Engineer: The target is a bacterial glyoxalase/bleomycin resistance protein/dioxygenase.

Target sequence: MSRWKPHVAINVRNLEQSVKFYQNLFGVEPVRVRRGYAKFDVELPPLNFALNEHPYSEVGALNHLGLQVSSTEEVLAAKRRLQEAGLATFDDMNTTCCYALQDKIWVTDPNGIRWEVFVVLDQEDDRVPDKQKILVEQPAVACCTACEKHSPLANE

Starting minibinder: SNFIEYFEKKLKKNPKLRKQAESLLETVKLIPGDMDDEEYEHMLIIKAMVILAAQAEKNGTLDKLFN

Predicted structure:
Amino acid sequence: MSRWKPHVAINVRNLEQSVKFYQNLFGVEPVRVRRGYAKFDVELPPLNFALNEHPYSEVGALNHLGLQVSSTEEVLAAKRRLQEAGLATFDDMNTTCCYALQDKIWVTDPNGIRWEVFVVLDQEDDRVPDKQKILVEQPAVACCTACEKHSPLANE
Amino acid sequence: SNFIEYFEKKLKKNPKLRKQAESLLETVKLIPGDMDDEEYEHMLIIKAMVILAAQAEKNGTLDKLFN
Repeated sequence: MSRWKPHVAINVRNLEQSVKFYQNLFGVEPVRVRRGYAKFDVELPPLNFALNEHPYSEVGALNHLGLQVSSTEEVLAAKRRLQEAGLATFDDMNTTCCYALQDKIWVTDPNGIRWEVFVVLDQEDDRVPDKQKILVEQPAVACCTACEKHSPLANE
Repeated sequence: SNFIEYFEKKLKKNPKLRKQAESLLETVKLIPGDMDDEEYEHMLIIKAMVILAAQAEKNGTLDKLFN
């Protein structure tokens, strides 16, 4: 059993079409489907895979990458290893993202690709989001997209 | 599974795809601190999928990715 699980989030122009394609590719049904969003939990290879619908593909297909770990201690240990290697990290601890309470950090690799390292602490049933997302607003989706707004080096 | 077998064959037949996937894994090894051969190969397979899927999505050819 893997100590960690890769995470991939991609932007697609047609969610329904992509869900059908990835269901066939992975051989499993999505574990979560919302407006503009779908998530697969693949066992072999271990993979947390998310689709975010963007009718106009302004930023390209890759939304972000990540690694799902099993504890907050593993998130913090990864943070230490990344900082020891000279990479800047950004904390987003105890946050609600993708309809789940998470502890996470963000790091940008030398190629400009953003990675999240995260653990899921509590998954949504029918709960109210922590980030001022109220049921009467237009919550639609924006899960993984909304989580990536911070850059520690952007304030030049 | 069909996913693993498919991309294992793709990587075997396409050294440029493998090298491209390998170059994208430099940072990810730091996150777990260690990665055995099976974990590494799984990551290569996943990255190969991401590379091909991103190209297919950009070109509108997703249905042809898997023939």

Analyst: Every structure and binding effect here is computed, not measured.

Engineer: What happens with glycine in place of Ser1 and aspartate in place of Glu39 in the binder?

Analyst: The variant scores below the start. Ser1 grazes the target's Leu44, and Glu39 lies against its Trp4. Shorter aspartate may not reach that ring, but the variant has no reliable placement, so its contacts are unknown.

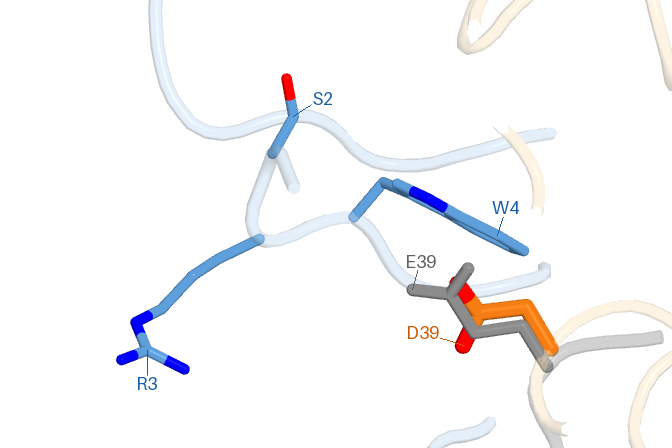
Aspartate in place of Glu39 near target Arg3 and Trp4, with the old side chain gray, the new one orange and target residues blue. Throughout, dashed lines are the polar contacts of just the one model drawn; some don't hold up in repeat predictions, and the text doesn't count them.

Engineer: How about histidine in place of Phe3, lysine in place of Leu24 and glycine in place of Phe66?

Analyst: The modelled interaction gets much weaker. Phe3, in the first helix, meets the target's Leu25, Phe26 and Pro45, while Phe66 covers its Phe21 and Leu25; Leu24 makes only light contact. The new arrangement is uncertain, but losing hydrophobic cover is a plausible cost.

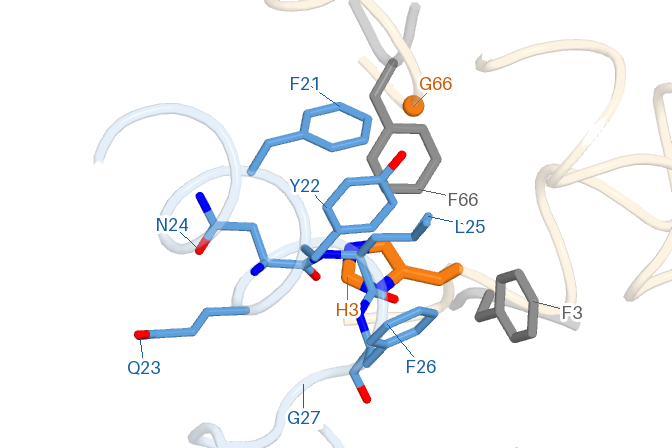
Histidine in place of Phe3 and glycine in place of Phe66, overlaid on the earlier pose near target Phe21, Leu25 and Phe26.

Engineer: And glutamine in place of His42, aspartate in place of Gly60 and aspartate in place of Leu62?

Analyst: The calculation disfavors them and leaves the binder's position unresolved. His42 rests on the target's Pro45, Gly60 skims its Arg13, and Leu62 meets its Ser18 and Phe21. A charge against that phenyl ring could be costly, though the edits can't be separated.

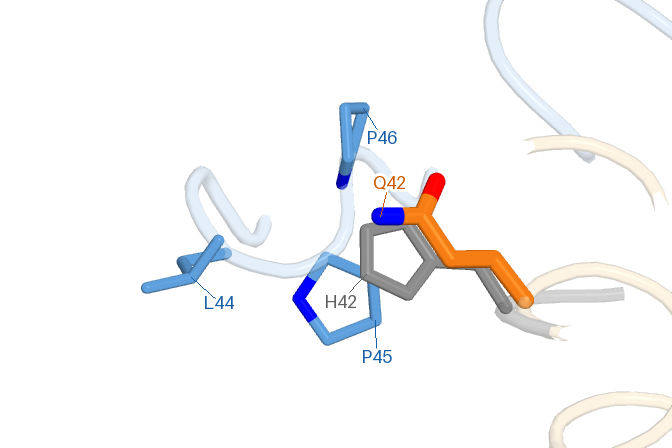
Glutamine in place of His42, beside target Leu44, Pro45 and Pro46.

Engineer: What about phenylalanine in place of Met43 and phenylalanine in place of Ala54?

Analyst: They are predicted to impair binding. In the third helix, Met43 fits against the target's Trp4 and Pro6, and Ala54 brushes its Ala61. Rigid rings may crowd these spots, although no dependable pose shows a clash.

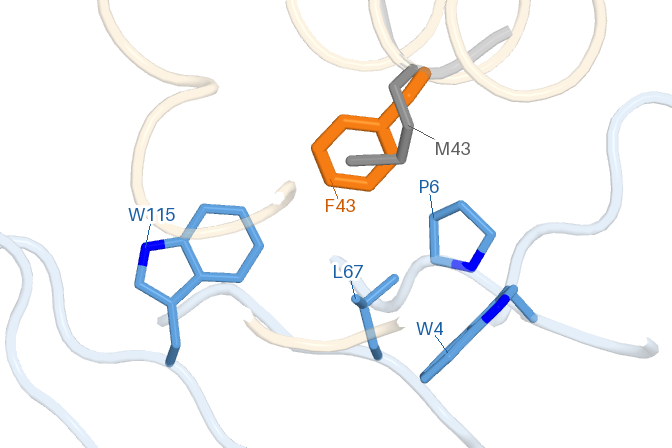
Phenylalanine in place of Met43, with target Trp4, Pro6, Leu67 and Trp115.

Engineer: Tryptophan in place of Phe3, with aspartate in place of Met49?

Analyst: This scores far below the running best, still the start. Met49 nestles against the target's Leu25, Phe26 and Phe49, adjoining the patch under Phe3. Burying aspartate there would probably be expensive, but the placement is unclear and tryptophan's own effect is unknown.

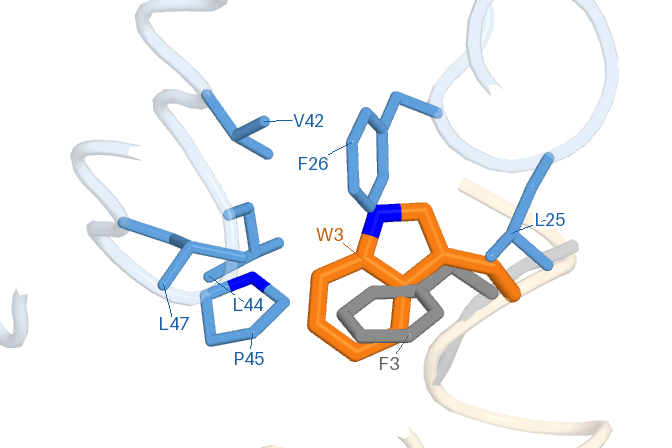
Tryptophan in place of Phe3, overlaid on the earlier pose near target Leu25, Phe26 and Pro45.

Engineer: Suppose we use glutamate in place of Ser23 and lysine in place of Glu57?

Analyst: The pair is strongly disfavored by the calculation. Ser23 only grazes the target's Asn11 or nearby surface if the binder shifts, as its sole modelled contact is a light one with Asn111. Glu57 lies against target Val12 and has a backbone hydrogen bond with Arg13. Reversing the charge near that arginine may hurt, though no trustworthy pose confirms it.

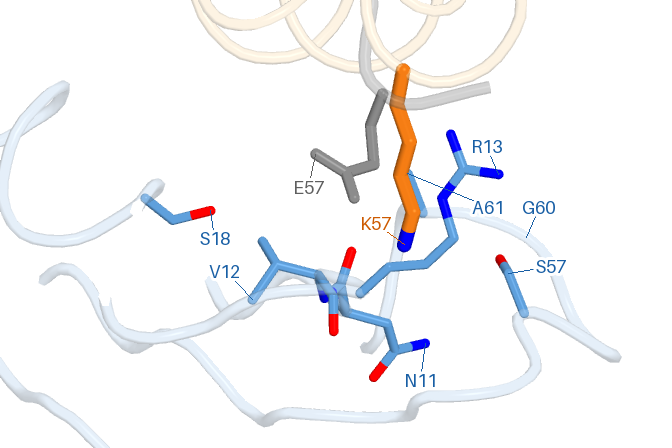
Lysine in place of Glu57, overlaid on the earlier pose near target Val12, Arg13 and Ser18.

Engineer: How do lysine in place of Ile4 and serine in place of Lys58 fare?

Analyst: The modelled interaction gets weaker, and the fit becomes ambiguous. Ile4 sits on the target's Leu44 and Pro45, whereas Lys58 has no consistent partner. Charged lysine presumably suits that nonpolar loop less well.

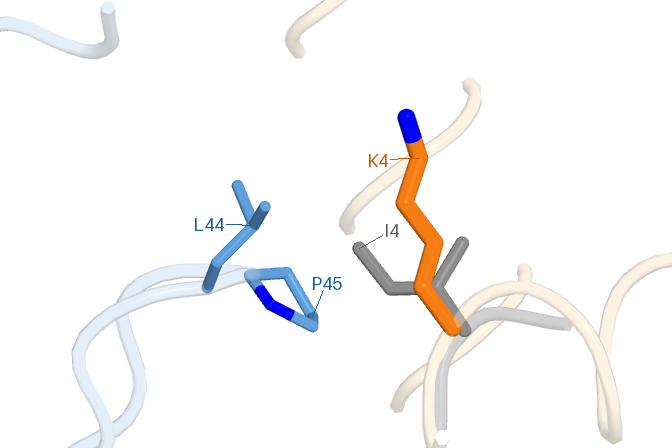
Lysine in place of Ile4, beside target Leu44 and Pro45.

Engineer: And alanine in place of Ile31, with proline in place of Lys47?

Analyst: That variant scores below the running best, with no settled position. Ile31, in the second helix, reaches the target's Leu67, Leu82 and Val117, and Lys47 contacts target Leu65. Alanine could leave a cavity, and proline could disrupt the third helix.

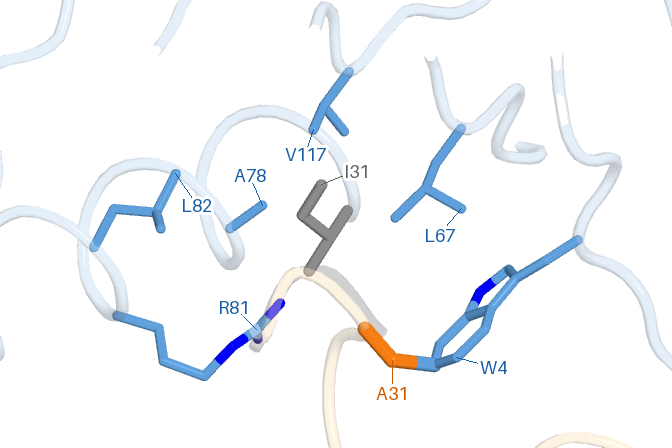
Alanine in place of Ile31, with target Leu67, Arg81, Leu82 and Val117.

Engineer: What of arginine in place of Ser23 and leucine in place of Phe66?

Analyst: They are predicted to impair binding. Leucine may cover the target's Phe21 and Leu25 less fully than a ring does, or arginine may fit poorly near its Asn111. The modelled complex is too uncertain to tell.

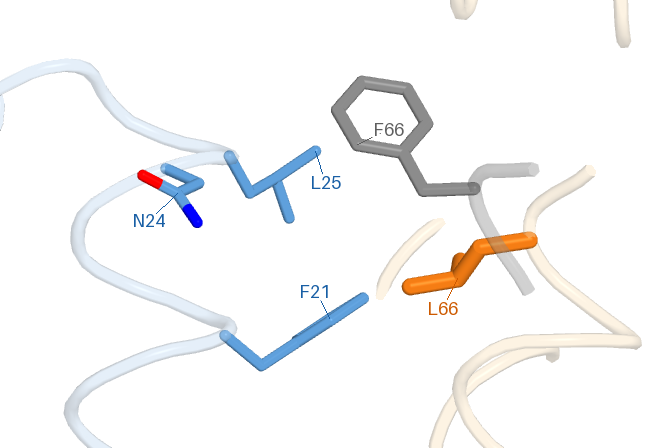
Leucine in place of Phe66, overlaid on the earlier pose near target Phe21, Asn24 and Leu25.

Engineer: Arginine in place of Phe7 and glutamate in place of Ile31?

Analyst: The modelled interaction gets far weaker. Phe7 just brushes the target's Leu25, but Ile31 occupies the hydrophobic site around target Leu67. Both become charged, and the carboxylate seems the likelier problem, though the new contacts are undetermined.

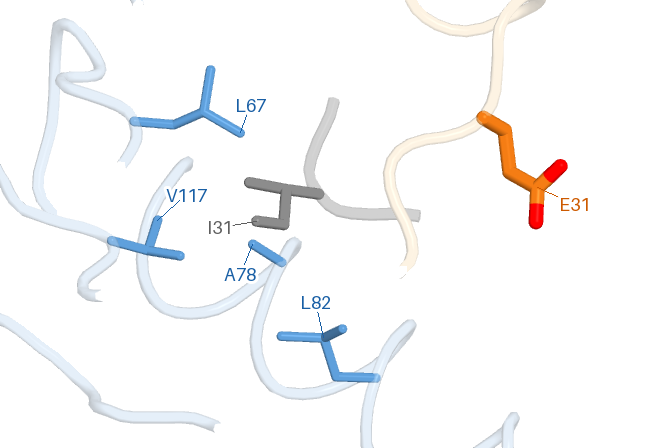
Glutamate in place of Ile31, overlaid on the earlier pose near target Leu67, Leu82 and Val117.

Engineer: How about glutamine in place of Phe3, methionine in place of Glu39 and aspartate in place of Glu57?

Analyst: The calculation disfavors the combination and cannot place it reliably. Glutamine gives up a ring against the target's Phe26, methionine alters the side chain facing its Trp4, and aspartate keeps the charge near its Val12 with less reach. Any could contribute.

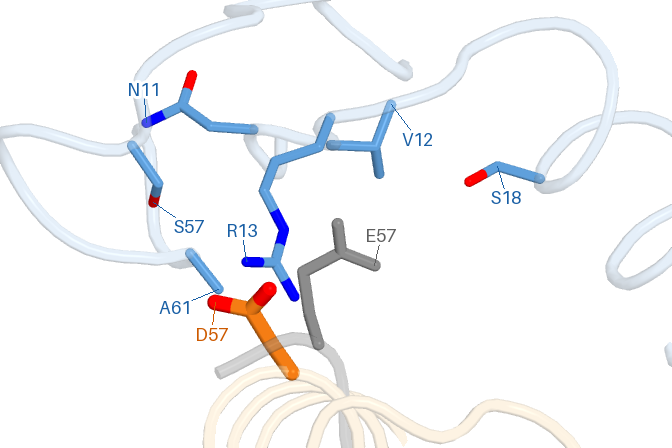
Aspartate in place of Glu57, overlaid on the earlier pose near target Val12, Arg13 and Ser18.

Engineer: And methionine in place of Val28, tyrosine in place of Leu30 and valine in place of Glu57?

Analyst: This scores well below the running best. Val28 tucks against the target's Leu67 and Trp115; Leu30 meets its Leu82 and has a backbone hydrogen bond with Arg81. Larger side chains may not fit, and valine removes the acid near target Arg13. With the pose unresolved, both remain guesses.

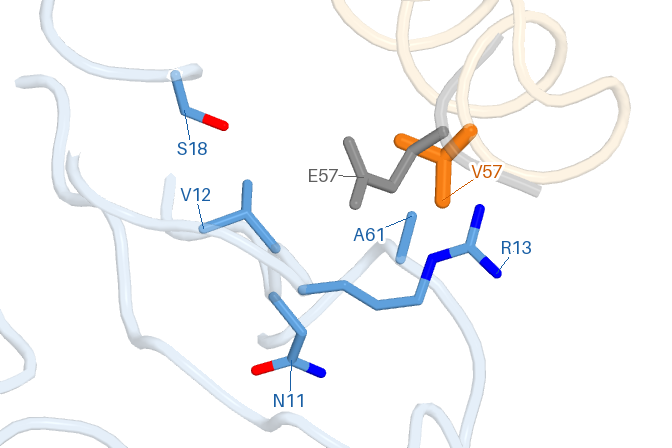
Valine in place of Glu57, overlaid on the earlier pose near target Val12, Arg13 and Ser18.

Engineer: Methionine in place of Phe3, with valine in place of Met49?

Analyst: They are predicted to impair binding greatly. Both stay nonpolar, so hydrophobicity alone seems insufficient around the target's Leu25 and Phe26. Aromatic surface or reach may matter too, though no clear pose emerges.

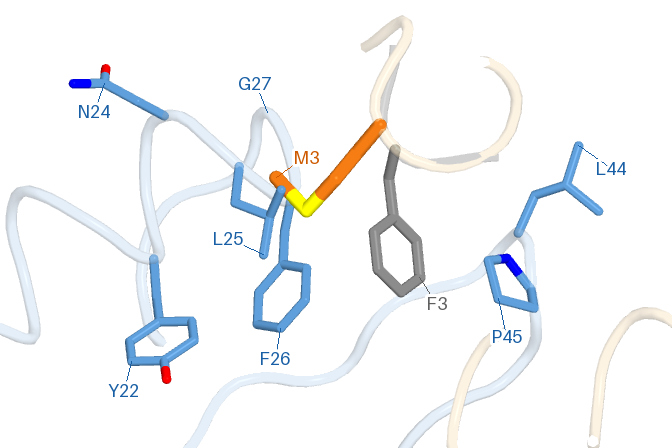
Methionine in place of Phe3, overlaid on the earlier pose near target Leu25, Phe26 and Pro45.

Engineer: What about histidine in place of Leu24, valine in place of Pro32 and arginine in place of Lys58?

Analyst: The variant is strongly favored by the calculation and becomes the running best, keeping all three edits. Val32 retains proline's contact with the target's Trp4, His24 lightly touches its Ile113 and Trp115, and Arg58 grazes its Arg13. Elsewhere, Phe3 gains target Leu47, Thr27 gains target Trp115, and Leu30 gains target Ala85. Removing proline may let the second helix settle better, but no edit can be credited alone.

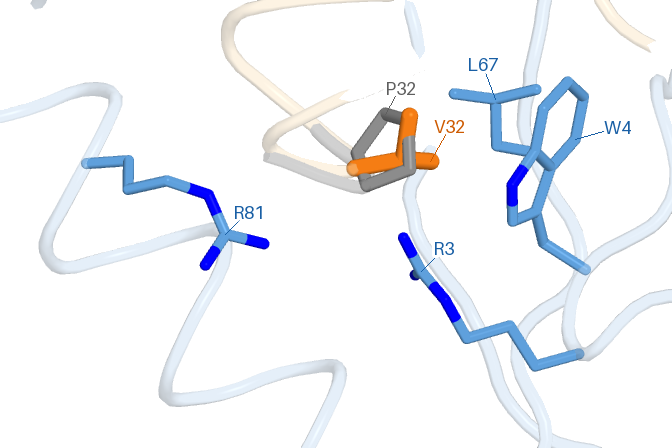
Valine in place of Pro32, with target Arg3, Trp4, Leu67 and Arg81.

Engineer: On that design, tryptophan in place of Phe3 and leucine in place of Lys47?

Analyst: The modelled interaction gets much stronger, so both edits enter the running best. Trp3 keeps the target's Phe26 and Pro45 and trades its Leu47 for Leu25. The binder's Leu47 only skims target Leu65, where lysine also brushed Trp115. His24 now rests firmly on target Trp115, while Ile4 loses target Leu44. A broader ring and one less charge may suit this nonpolar surface. It also suggests that aspartate at 49 caused the earlier setback with tryptophan.

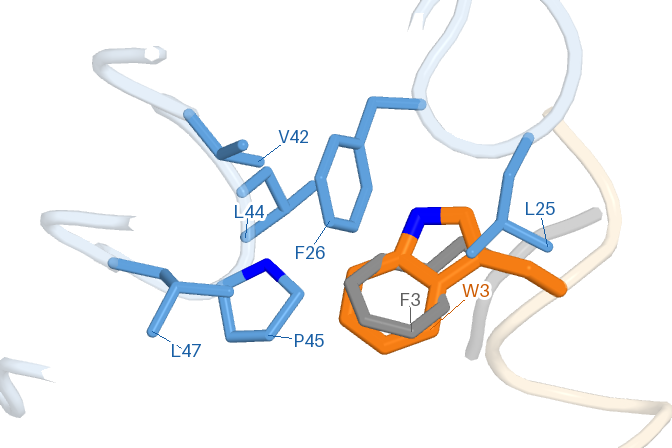
Tryptophan in place of Phe3, with target Leu25, Phe26, Pro45 and Leu47.

Engineer: And aspartate in place of Val32, with isoleucine in place of Leu62?

Analyst: This scores below the running best, so neither edit is kept. Asp32 stays against the target's Trp4, adding a hydrogen bond to it and a salt bridge with Arg3. Ile62 keeps target Phe21 but swaps Tyr22 for Gln17, and His24 loses its firm contact with target Trp115. The new polar bonds may not repay the lost packing and the cost of stripping water from aspartate.

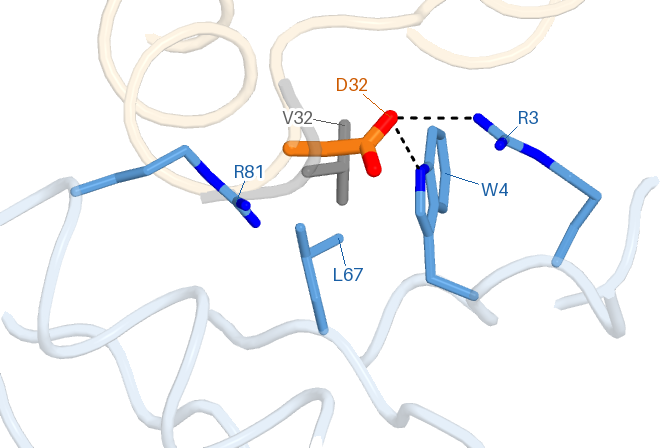
Aspartate in place of Val32, with target Arg3, Trp4, Leu67 and Arg81.

Engineer: Which design is best overall?

Analyst: The one carrying Trp3, His24, Val32, Leu47 and Arg58, which scores far above the start and has a confidently modelled interface.

Final sequence: SNWIEYFEKKLKKNPKLRKQAESHLETVKLIVGDMDDEEYEHMLIILAMVILAAQAERNGTLDKLFN

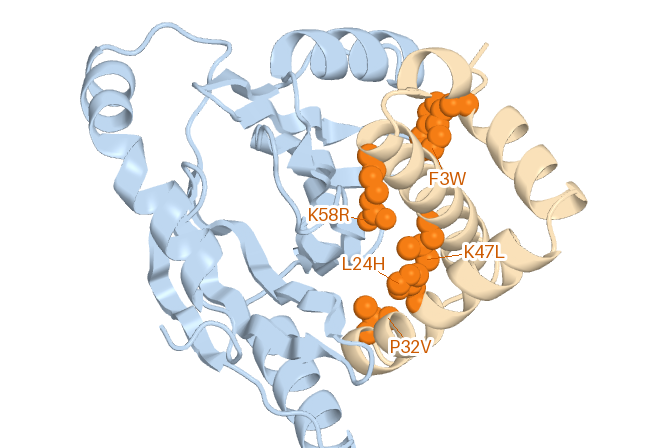
The whole final complex, with the target pale blue, the binder pale orange and side chains that differ from the start as orange spheres.

Engineer: What does this target want from a binder?

Analyst: The predictions favor broad, well-fitted hydrophobic cover. A large aromatic at binder position 3 and a long nonpolar side chain at 49 serve the target's Leu25 and Phe26. Leu62 and Phe66 cover target Phe21, and Ile46 spans target Pro6, Pro45 and Leu47. Compact aliphatic side chains at 28 and 31 suit target Leu67 and Trp115, with His24 alongside and Val32 against target Trp4. Glu57 supplies a polar anchor, hydrogen bonding to target Ser18 and Tyr22 in the final model.

The calculations argue against charges at binder positions 4, 31, 49 and 62, smaller side chains at 3 and 66, proline within the third helix, replacing Glu57, and trading packing for a salt bridge. Because every variant combines edits, each preference for a single position remains an inference.